Reading an antibody's fit to an ant Longin domain, one change at a time

The target is the CCZ1/INTU/HSP4 first Longin domain-containing protein from Formicidae, the ants; the sequence used may be only one domain of it. The binder is an antibody Fv, with a heavy chain (HC) and a light chain (LC). The structures and the binding outcomes described here all came out of a structure prediction model, and none were measured.

Target sequence: MTSKFEISLEHFYIFNGTYAKKEGEAKKKILYYYPEKDLDVQIKNIGLSEAIIKFTESFNPGQPCDYCHTHKTRQIYYQPEPNFWMVMVCL

Starting binder, HC and LC: VH: EVQLVESGGGLVQPGGSLRLSCAASGFTSRISFTHWVRQAPGKGLEWVASIFPSLGVPSYADSVKGRFTISADTSKNTAYLQMNSLRAEDTAVYYCARRSMTLGYGEGGSVPETTYWGQGTLVTVSS VL: DIQMTQSPSSLSASVGDRVTITCRASQSIGKALAWYQQKPGKAPKLLIYSASSLESGVPSRFSGSRSGTDFTLTISSLQPEDFATYYCQQDNPFLWTFGQGTKVEIK

Co-folded model of the target and the binder:
Amino acid sequence: MTSKFEISLEHFYIFNGTYAKKEGEAKKKILYYYPEKDLDVQIKNIGLSEAIIKFTESFNPGQPCDYCHTHKTRQIYYQPEPNFWMVMVCL
Amino acid sequence: EVQLVESGGGLVQPGGSLRLSCAASGFTSRISFTHWVRQAPGKGLEWVASIFPSLGVPSYADSVKGRFTISADTSKNTAYLQMNSLRAEDTAVYYCARRSMTLGYGEGGSVPETTYWGQGTLVTVSS
Amino acid sequence: DIQMTQSPSSLSASVGDRVTITCRASQSIGKALAWYQQKPGKAPKLLIYSASSLESGVPSRFSGSRSGTDFTLTISSLQPEDFATYYCQQDNPFLWTFGQGTKVEIK
Repeated sequence: MTSKFEISLEHFYIFNGTYAKKEGEAKKKILYYYPEKDLDVQIKNIGLSEAIIKFTESFNPGQPCDYCHTHKTRQIYYQPEPNFWMVMVCL
Repeated sequence: EVQLVESGGGLVQPGGSLRLSCAASGFTSRISFTHWVRQAPGKGLEWVASIFPSLGVPSYADSVKGRFTISADTSKNTAYLQMNSLRAEDTAVYYCARRSMTLGYGEGGSVPETTYWGQGTLVTVSS
Repeated sequence: DIQMTQSPSSLSASVGDRVTITCRASQSIGKALAWYQQKPGKAPKLLIYSASSLESGVPSRFSGSRSGTDFTLTISSLQPEDFATYYCQQDNPFLWTFGQGTKVEIK
């Protein structure tokens, strides 16, 4: 299937939220992050993605988040396995 | 393990069209990106296009935008490169490559990466 | 657009020589850089990924390093099978950019 999106990739990351069992363990969620950024930026972006995923699921139970459009970015979500998320943030 | 086999290369006239296939065999990671890379005779490697097959998300080099279309059929584990409005400068060996990322299980895991390459298929654009 | 500037374009060396090849990214790519070896008529072969990680089965005489946006491939003691063309590559999952290549020739 063709896509009409032209990808200008700003961020790409893979995380598993279940790896942070306690407060202060957010770093453990991060499996892959591109491009290299300070840890606090990585944690903030992943946290935003988790909020979007949780918010989306509350409206559409059982339908995974796959797309979010903001004023400046497009965000593509993919869940390769339960609890694992890949997020592509594009301009 | 993973094998990639390109096919569909050949001789074509300028302005013509050709469709390349990249058939993958063997099970790989669930996060895998298919790329086409070409190499003109005596020249270096030039990235052409990519696709994330699970979502059908493509990307293209400026040199081929509007002329080439990458697509994937996940049921056949095959990617395609449709090449239209071919020019002499498109003459090259076309490689398909698959960048695989393996999910690391457990806390603080990394995502090991590797890239698999096919043997290449020759496209000649000549009058 | 990210450009990869690779140098030198060619070099002549003898077996046993230490060889270094450099690559500069036009903007920060972190550690997302790979090094490839290619012999005539063959597909590229991955040597180094993530700037410094050695691919399985690649001899330890190959190493990679990073300083900011500058990356180096080193062959500590050149062997006869190492005469080939080498490419650096920015390894974004969706968009690749290759350096121009470095041909390593027998002196």

Residues are numbered sequentially along each chain, so antibody positions may differ from standard schemes. The site on the target is mostly greasy and aromatic. Its strands offer F12, I14, L31, Y32, Y34, I76, Y77, Y78, M86 and M88. Around them lie charged residues: K21 and K28 on one hand, E36 and E81 on the other. In the starting model, HC loops cover most of this surface, while the LC sits near target L9, F12, Y34, E36 and M88. Each candidate below was built on the incumbent, the best design so far, and compared with it.

1. If you made HC G106->R + HC S110->Q + LC G30->M in this binder, binding was predicted to go down. The two HC changes sat in CDR-H3 and the LC change in CDR-L1. R106 kept the backbone H-bond to target Y19 that G106 had made, and Q110 still only grazed the strand around target L31. M30 settled against target E36, where G30 had merely brushed it. Elsewhere, HC Y105 lost its H-bond to target E81, and HC E107 no longer lay against target K28, which may have contributed to the loss. The three changes were not separated, so none can be blamed alone. The incumbent stayed.

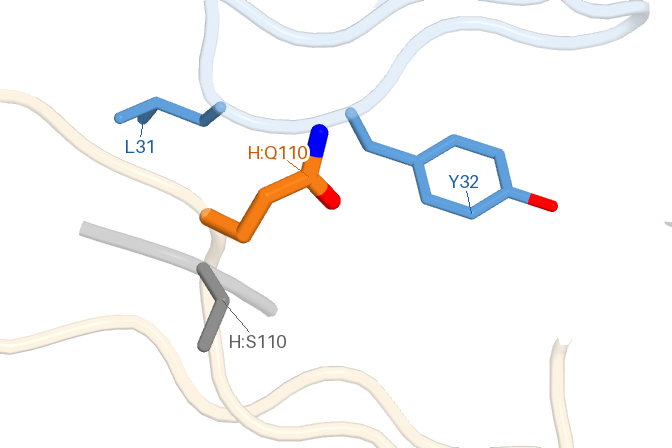
HC S110->Q near target L31 and Y32, with the old side chain in gray, the new one in orange and the target in blue. Here and below, any dashes link polar atoms that lie close in one sampled model; only those that persist from model to model count as bonds in the text.

2. The HC P58->T + HC G109->P + LC N92->G substitution was predicted to enhance affinity for the target. Position 58 is in CDR-H2, 109 in CDR-H3 and 92 in CDR-L3. P58 had only skimmed target F5 and I7; T58 rested on target S3, formed backbone H-bonds with F5 and I7, and added a side-chain H-bond to the backbone of F5. P109 had only slight contact with target L31, much as G109 had, and G92 gave up most of N92's contact with target Y34. A likely contributor is T58's small polar side chain, which can H-bond where proline's cannot, but the changes were only tried together. All three were carried forward into a new incumbent.

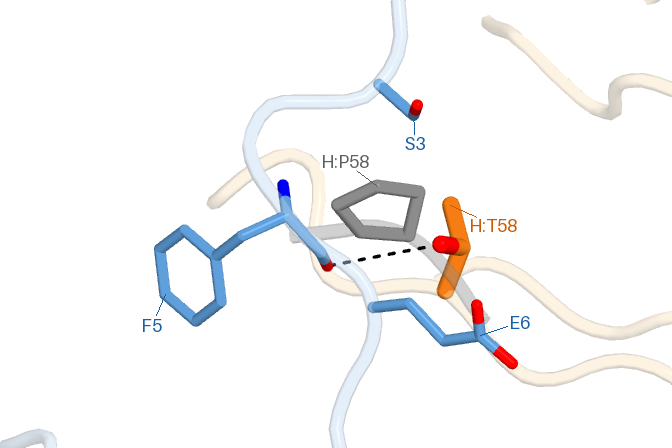
HC P58->T near target S3, F5 and E6.

3. With HC G56->S in place, predicted binding stayed level. G56, in CDR-H2, had shared backbone H-bonds with target K4 and F5. S56 lost them and was left lightly touching target S3 and K4. A framework contact, the backbone H-bond between HC A72 and target M1, went as well. The model apparently did not depend on these links at the edge of the site. The incumbent was kept.

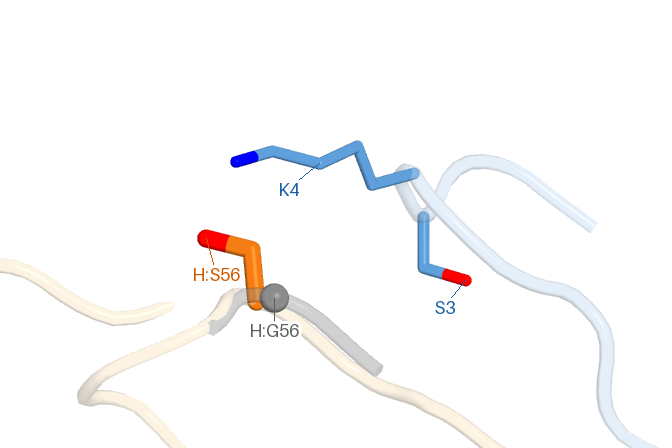
HC G56->S near target S3 and K4.

4. HC G56->D probably made no difference to binding, according to the model. The same CDR-H2 position now carried an acid. D56 lay against target K4, a pairing of opposite charges that looks sensible on paper, and kept the backbone H-bond with target F5. The H-bond between HC A72 and target M1 was lost, as was HC V111's contact with target L31. The new contact may simply have been offset by those losses. The incumbent did not change.

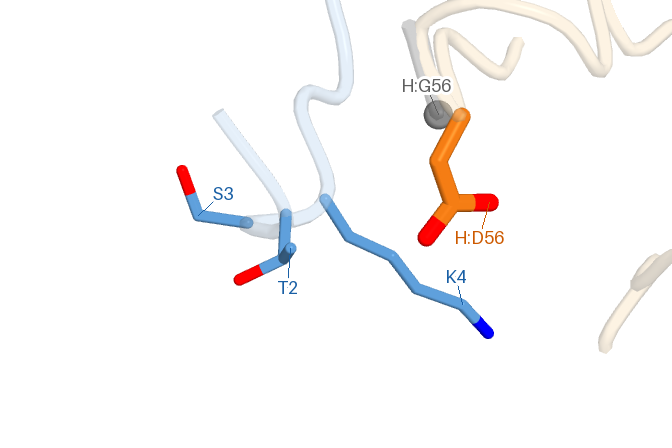
HC G56->D near target T2, S3 and K4.

5. If you made HC I31->M + HC S54->Q + HC G106->A in this binder, binding was predicted to stay put. These changes fell in CDR-H1, CDR-H2 and CDR-H3. M31 covered the same three target residues as I31 had: I14, P80 and M86. Q54 still lay against target Y78 but lost the H-bond S54 had made to it. Position 106 had no lasting contact with the target in either version. The likeliest reading is that methionine, also large and greasy, stood in well for isoleucine. The incumbent held its place.

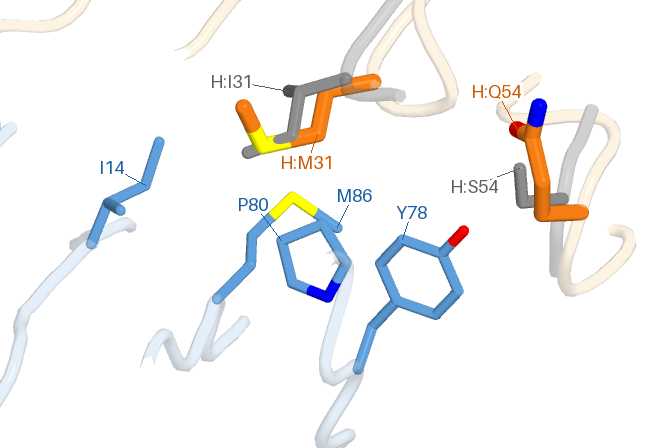
HC I31->M and HC S54->Q near target I14, Y78, P80 and M86.

6. The HC L55->G substitution was predicted to be neutral with respect to affinity for the target. L55, in CDR-H2, had rested on target Y78; G55, with no side chain to offer, just brushed target I76. Neighbors rearranged. HC V57 took up contact with target I76 and HC M101 with target I14, while HC S54 lost its H-bond to target Y78. Those gains may have made up for the missing leucine. The incumbent remained.

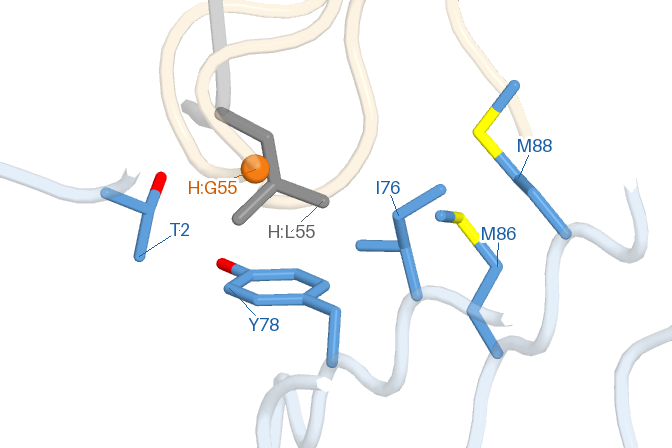
HC L55->G near target T2, I76, Y78, M86 and M88.

7. With HC R30->K + HC R99->I + HC G104->I in place, predicted binding stayed level. Position 30 is in CDR-H1, the other two in CDR-H3. R30's side chain had H-bonded to the backbone of target P80; K30 instead formed a salt bridge with target E81. I99 lost the H-bond R99 had made to target Y32, and I104 had no stable contact where G104 had made only light ones. Lysine keeps arginine's positive charge, which suits an acid like E81. The incumbent was unchanged.

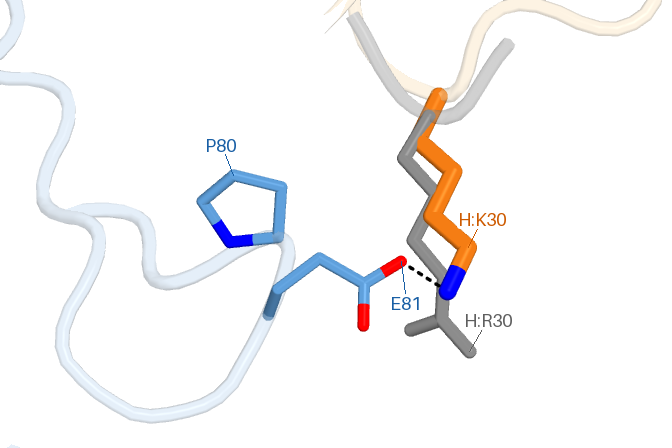
HC R30->K near target P80 and E81.

8. HC M101->Y probably improved binding, in the model's estimate. M101, in CDR-H3, had been touching only target Y32. Y101 reached target F12, I14 and Y32 together. HC F33 also gained contact with target M88, and HC R30 formed a salt bridge with target E81. There were costs: HC R99 lost its H-bond to target Y32, and HC V111 came away from target L31. A broad aromatic ring probably suits this greasy, aromatic patch better than methionine's slim chain. This change was made alone, so the predicted gain belongs to it. Y101 was carried forward, alongside T58, P109 and G92.

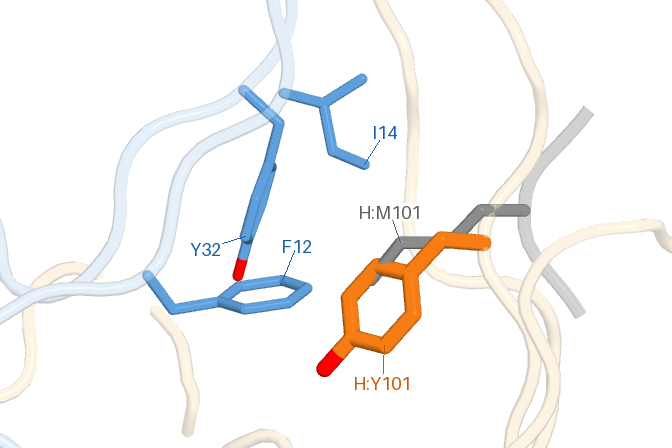
HC M101->Y near target F12, I14 and Y32.

9. If you made HC R30->K + HC Y105->K + HC E113->T in this binder, binding was predicted to stay put. K30, in CDR-H1, held the salt bridge to target E81. K105, in CDR-H3, replaced tyrosine's H-bond to that same E81 with a second salt bridge and still touched target F84. Position 113, also in CDR-H3, had no firm target contact before or after. HC E107 lost its salt bridge with target K28. Two positive side chains near one acid probably preserved the attraction there. The incumbent stood.

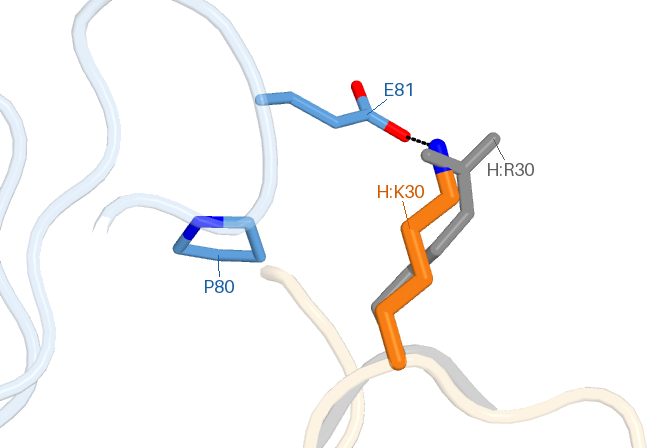
HC R30->K near target P80 and E81.

10. The LC P93->A substitution was predicted to reduce affinity for the target, and by a large margin. P93, in CDR-L3, had lain against target L9, F12 and Y34. A93 kept only F12. HC Y101 also lost its contact with target I14, and LC L95 its contact with target S8. Alanine is smaller than proline and probably left this greasy corner underfilled. The incumbent survived.

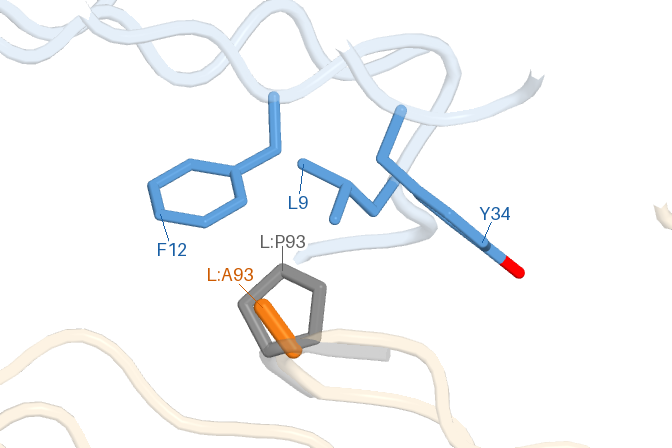
LC P93->A near target L9, F12 and Y34.

11. With HC G56->S in place, predicted binding again stayed level, this time on the newer incumbent. G56 in CDR-H2 had only faint contact with target T2 and S3, and S56 had nothing lasting. LC L95 also lost its contact with target S8. There was little at position 56 to lose, which probably explains the result. The incumbent was retained.

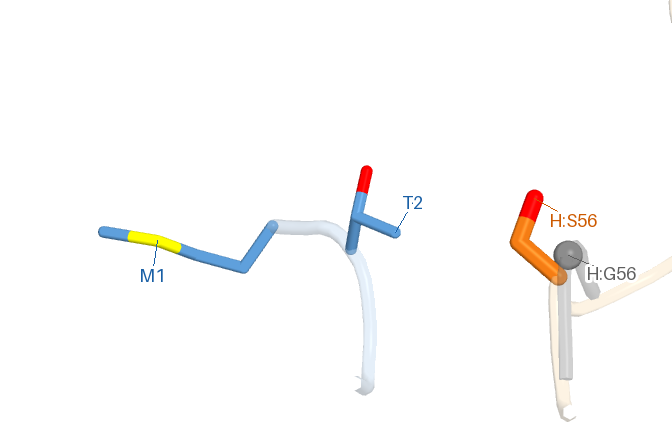
HC G56->S near target M1 and T2.

12. HC Y105->K + HC E107->P + LC L95->S probably impaired binding, by the model's reckoning. The first two sat in CDR-H3, the third in CDR-L3. K105 lost tyrosine's contacts with target E81 and F84. P107 still touched target Y19 and K28 but gave up E107's salt bridges to K21 and K28 and its backbone H-bond to Y19. S95 lost L95's contact with target S8. Removing an acid that faced two lysines is a plausible cause, though the trio was not split. The incumbent stayed in front.

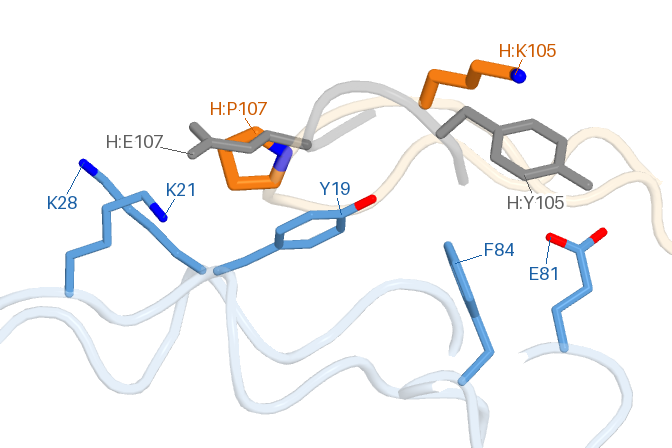
HC E107->P and HC Y105->K near target Y19, K21, K28, E81 and F84.

13. If you made HC R30->K in this binder, binding was predicted to stay put. Here the CDR-H1 change stood alone. K30 matched R30, lying against target E81 and forming a salt bridge with it, although HC E107 lost its salt bridge with target K28. Either positive side chain seems to satisfy this acid. The incumbent carried on.

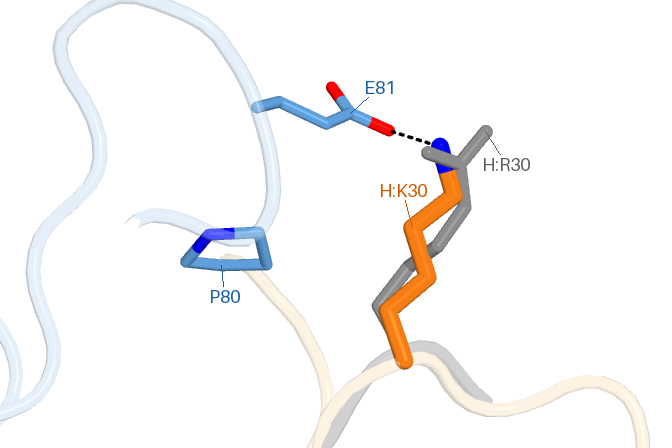
HC R30->K alone near target P80 and E81.

14. The HC R30->K + HC S100->D + HC Y105->K substitution was predicted to be neutral with respect to affinity for the target. K30 again bridged to target E81. Position 100, in CDR-H3, had no durable target contact as serine or as aspartate. K105 this time made none either, and HC G104 and G106 lost their backbone H-bonds to target Y19. HC V111, meanwhile, gained contact with target I14 and L31. Those gains may have balanced the losses. The incumbent was not displaced.

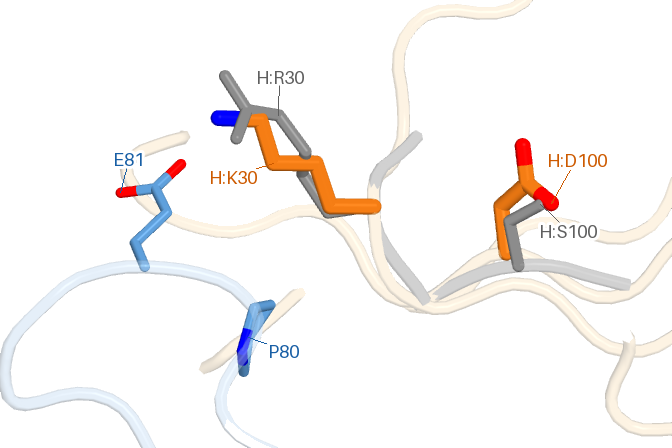
HC R30->K and HC S100->D near target P80 and E81.

15. With HC I31->V in place, predicted binding fell. I31, in CDR-H1, had covered target I14, P80 and M86; V31 held on to P80 alone. The salt bridge between HC R30 and target E81 disappeared too. Valine is greasy but smaller than isoleucine, and probably came up short here. The incumbent kept its position.

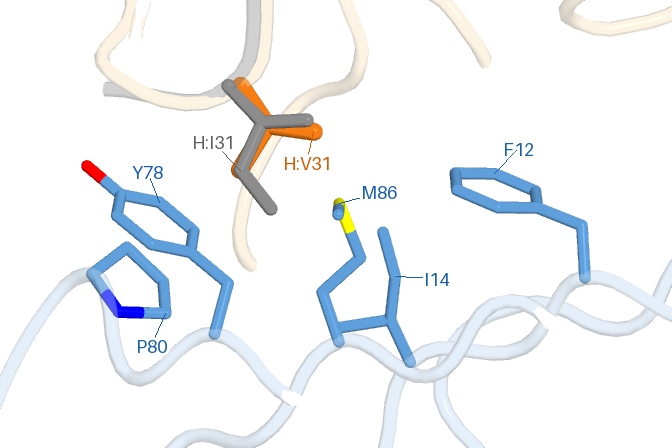
HC I31->V near target F12, I14, Y78, P80 and M86.

16. HC L55->I + HC L103->G + HC G104->E probably impaired binding, and the predicted drop was large. I55, in CDR-H2, moved from target Y78 to I76. In CDR-H3, G103 lost all of L103's contact with target P80, E81 and F84, and E104 lost G104's backbone H-bond to target Y19. HC Y105 also let go of target E81. Stripping away leucine's greasy side chain probably hurt, but the three changes were not tested apart. The incumbent was left as it was.

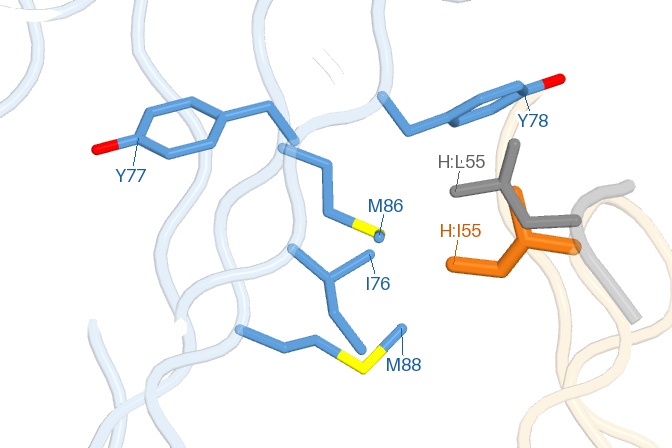
HC L55->I near target I76, Y77, Y78, M86 and M88.

The best design overall was therefore the starting binder with HC P58->T, HC G109->P, LC N92->G and HC M101->Y. It was predicted to bind far better than the start, with moderate confidence in the modelled interface.

Final binder, HC and LC: VH: EVQLVESGGGLVQPGGSLRLSCAASGFTSRISFTHWVRQAPGKGLEWVASIFPSLGVTSYADSVKGRFTISADTSKNTAYLQMNSLRAEDTAVYYCARRSYTLGYGEGPSVPETTYWGQGTLVTVSS VL: DIQMTQSPSSLSASVGDRVTITCRASQSIGKALAWYQQKPGKAPKLLIYSASSLESGVPSRFSGSRSGTDFTLTISSLQPEDFATYYCQQDGPFLWTFGQGTKVEIK

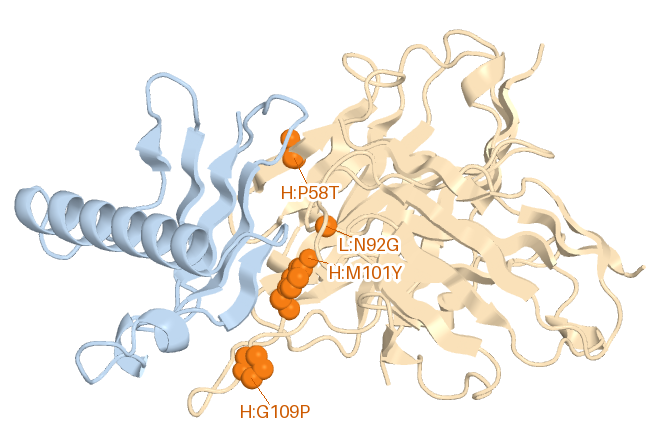
The whole final complex, with the target in pale blue, the binder in pale orange and the side chains that differ from the start as orange spheres.

What does this target want from a binder? The predictions favor greasy side chains with enough bulk over its strands. At HC 101 they favor tyrosine over methionine, against target F12, I14 and Y32. At HC 31 they favor isoleucine; methionine was tolerated in a group, but valine was too small. At LC 93 they favor proline, and trimming it to alanine was costly. HC L103, near target P80 and F84, looks worth keeping, although it was lost only in company.

Charge matters around the rim. HC 30 wants a positive side chain facing target E81, and arginine and lysine served equally well. HC E107 faces target K21 and K28, so an acid makes sense there, though its replacement was tested only alongside other changes. Threonine at HC 58 arrived with a predicted gain it shares with two partners.

Other positions look forgiving. HC 56 accepted serine and aspartate, and HC 55 accepted glycine. HC Y105 gave way to lysine in two groups without predicted harm, and was part of a third that lost. The predictions advise against shrinking the greasy contacts at HC 31 and LC 93, and urge caution about removing HC L103 or the acid at HC 107.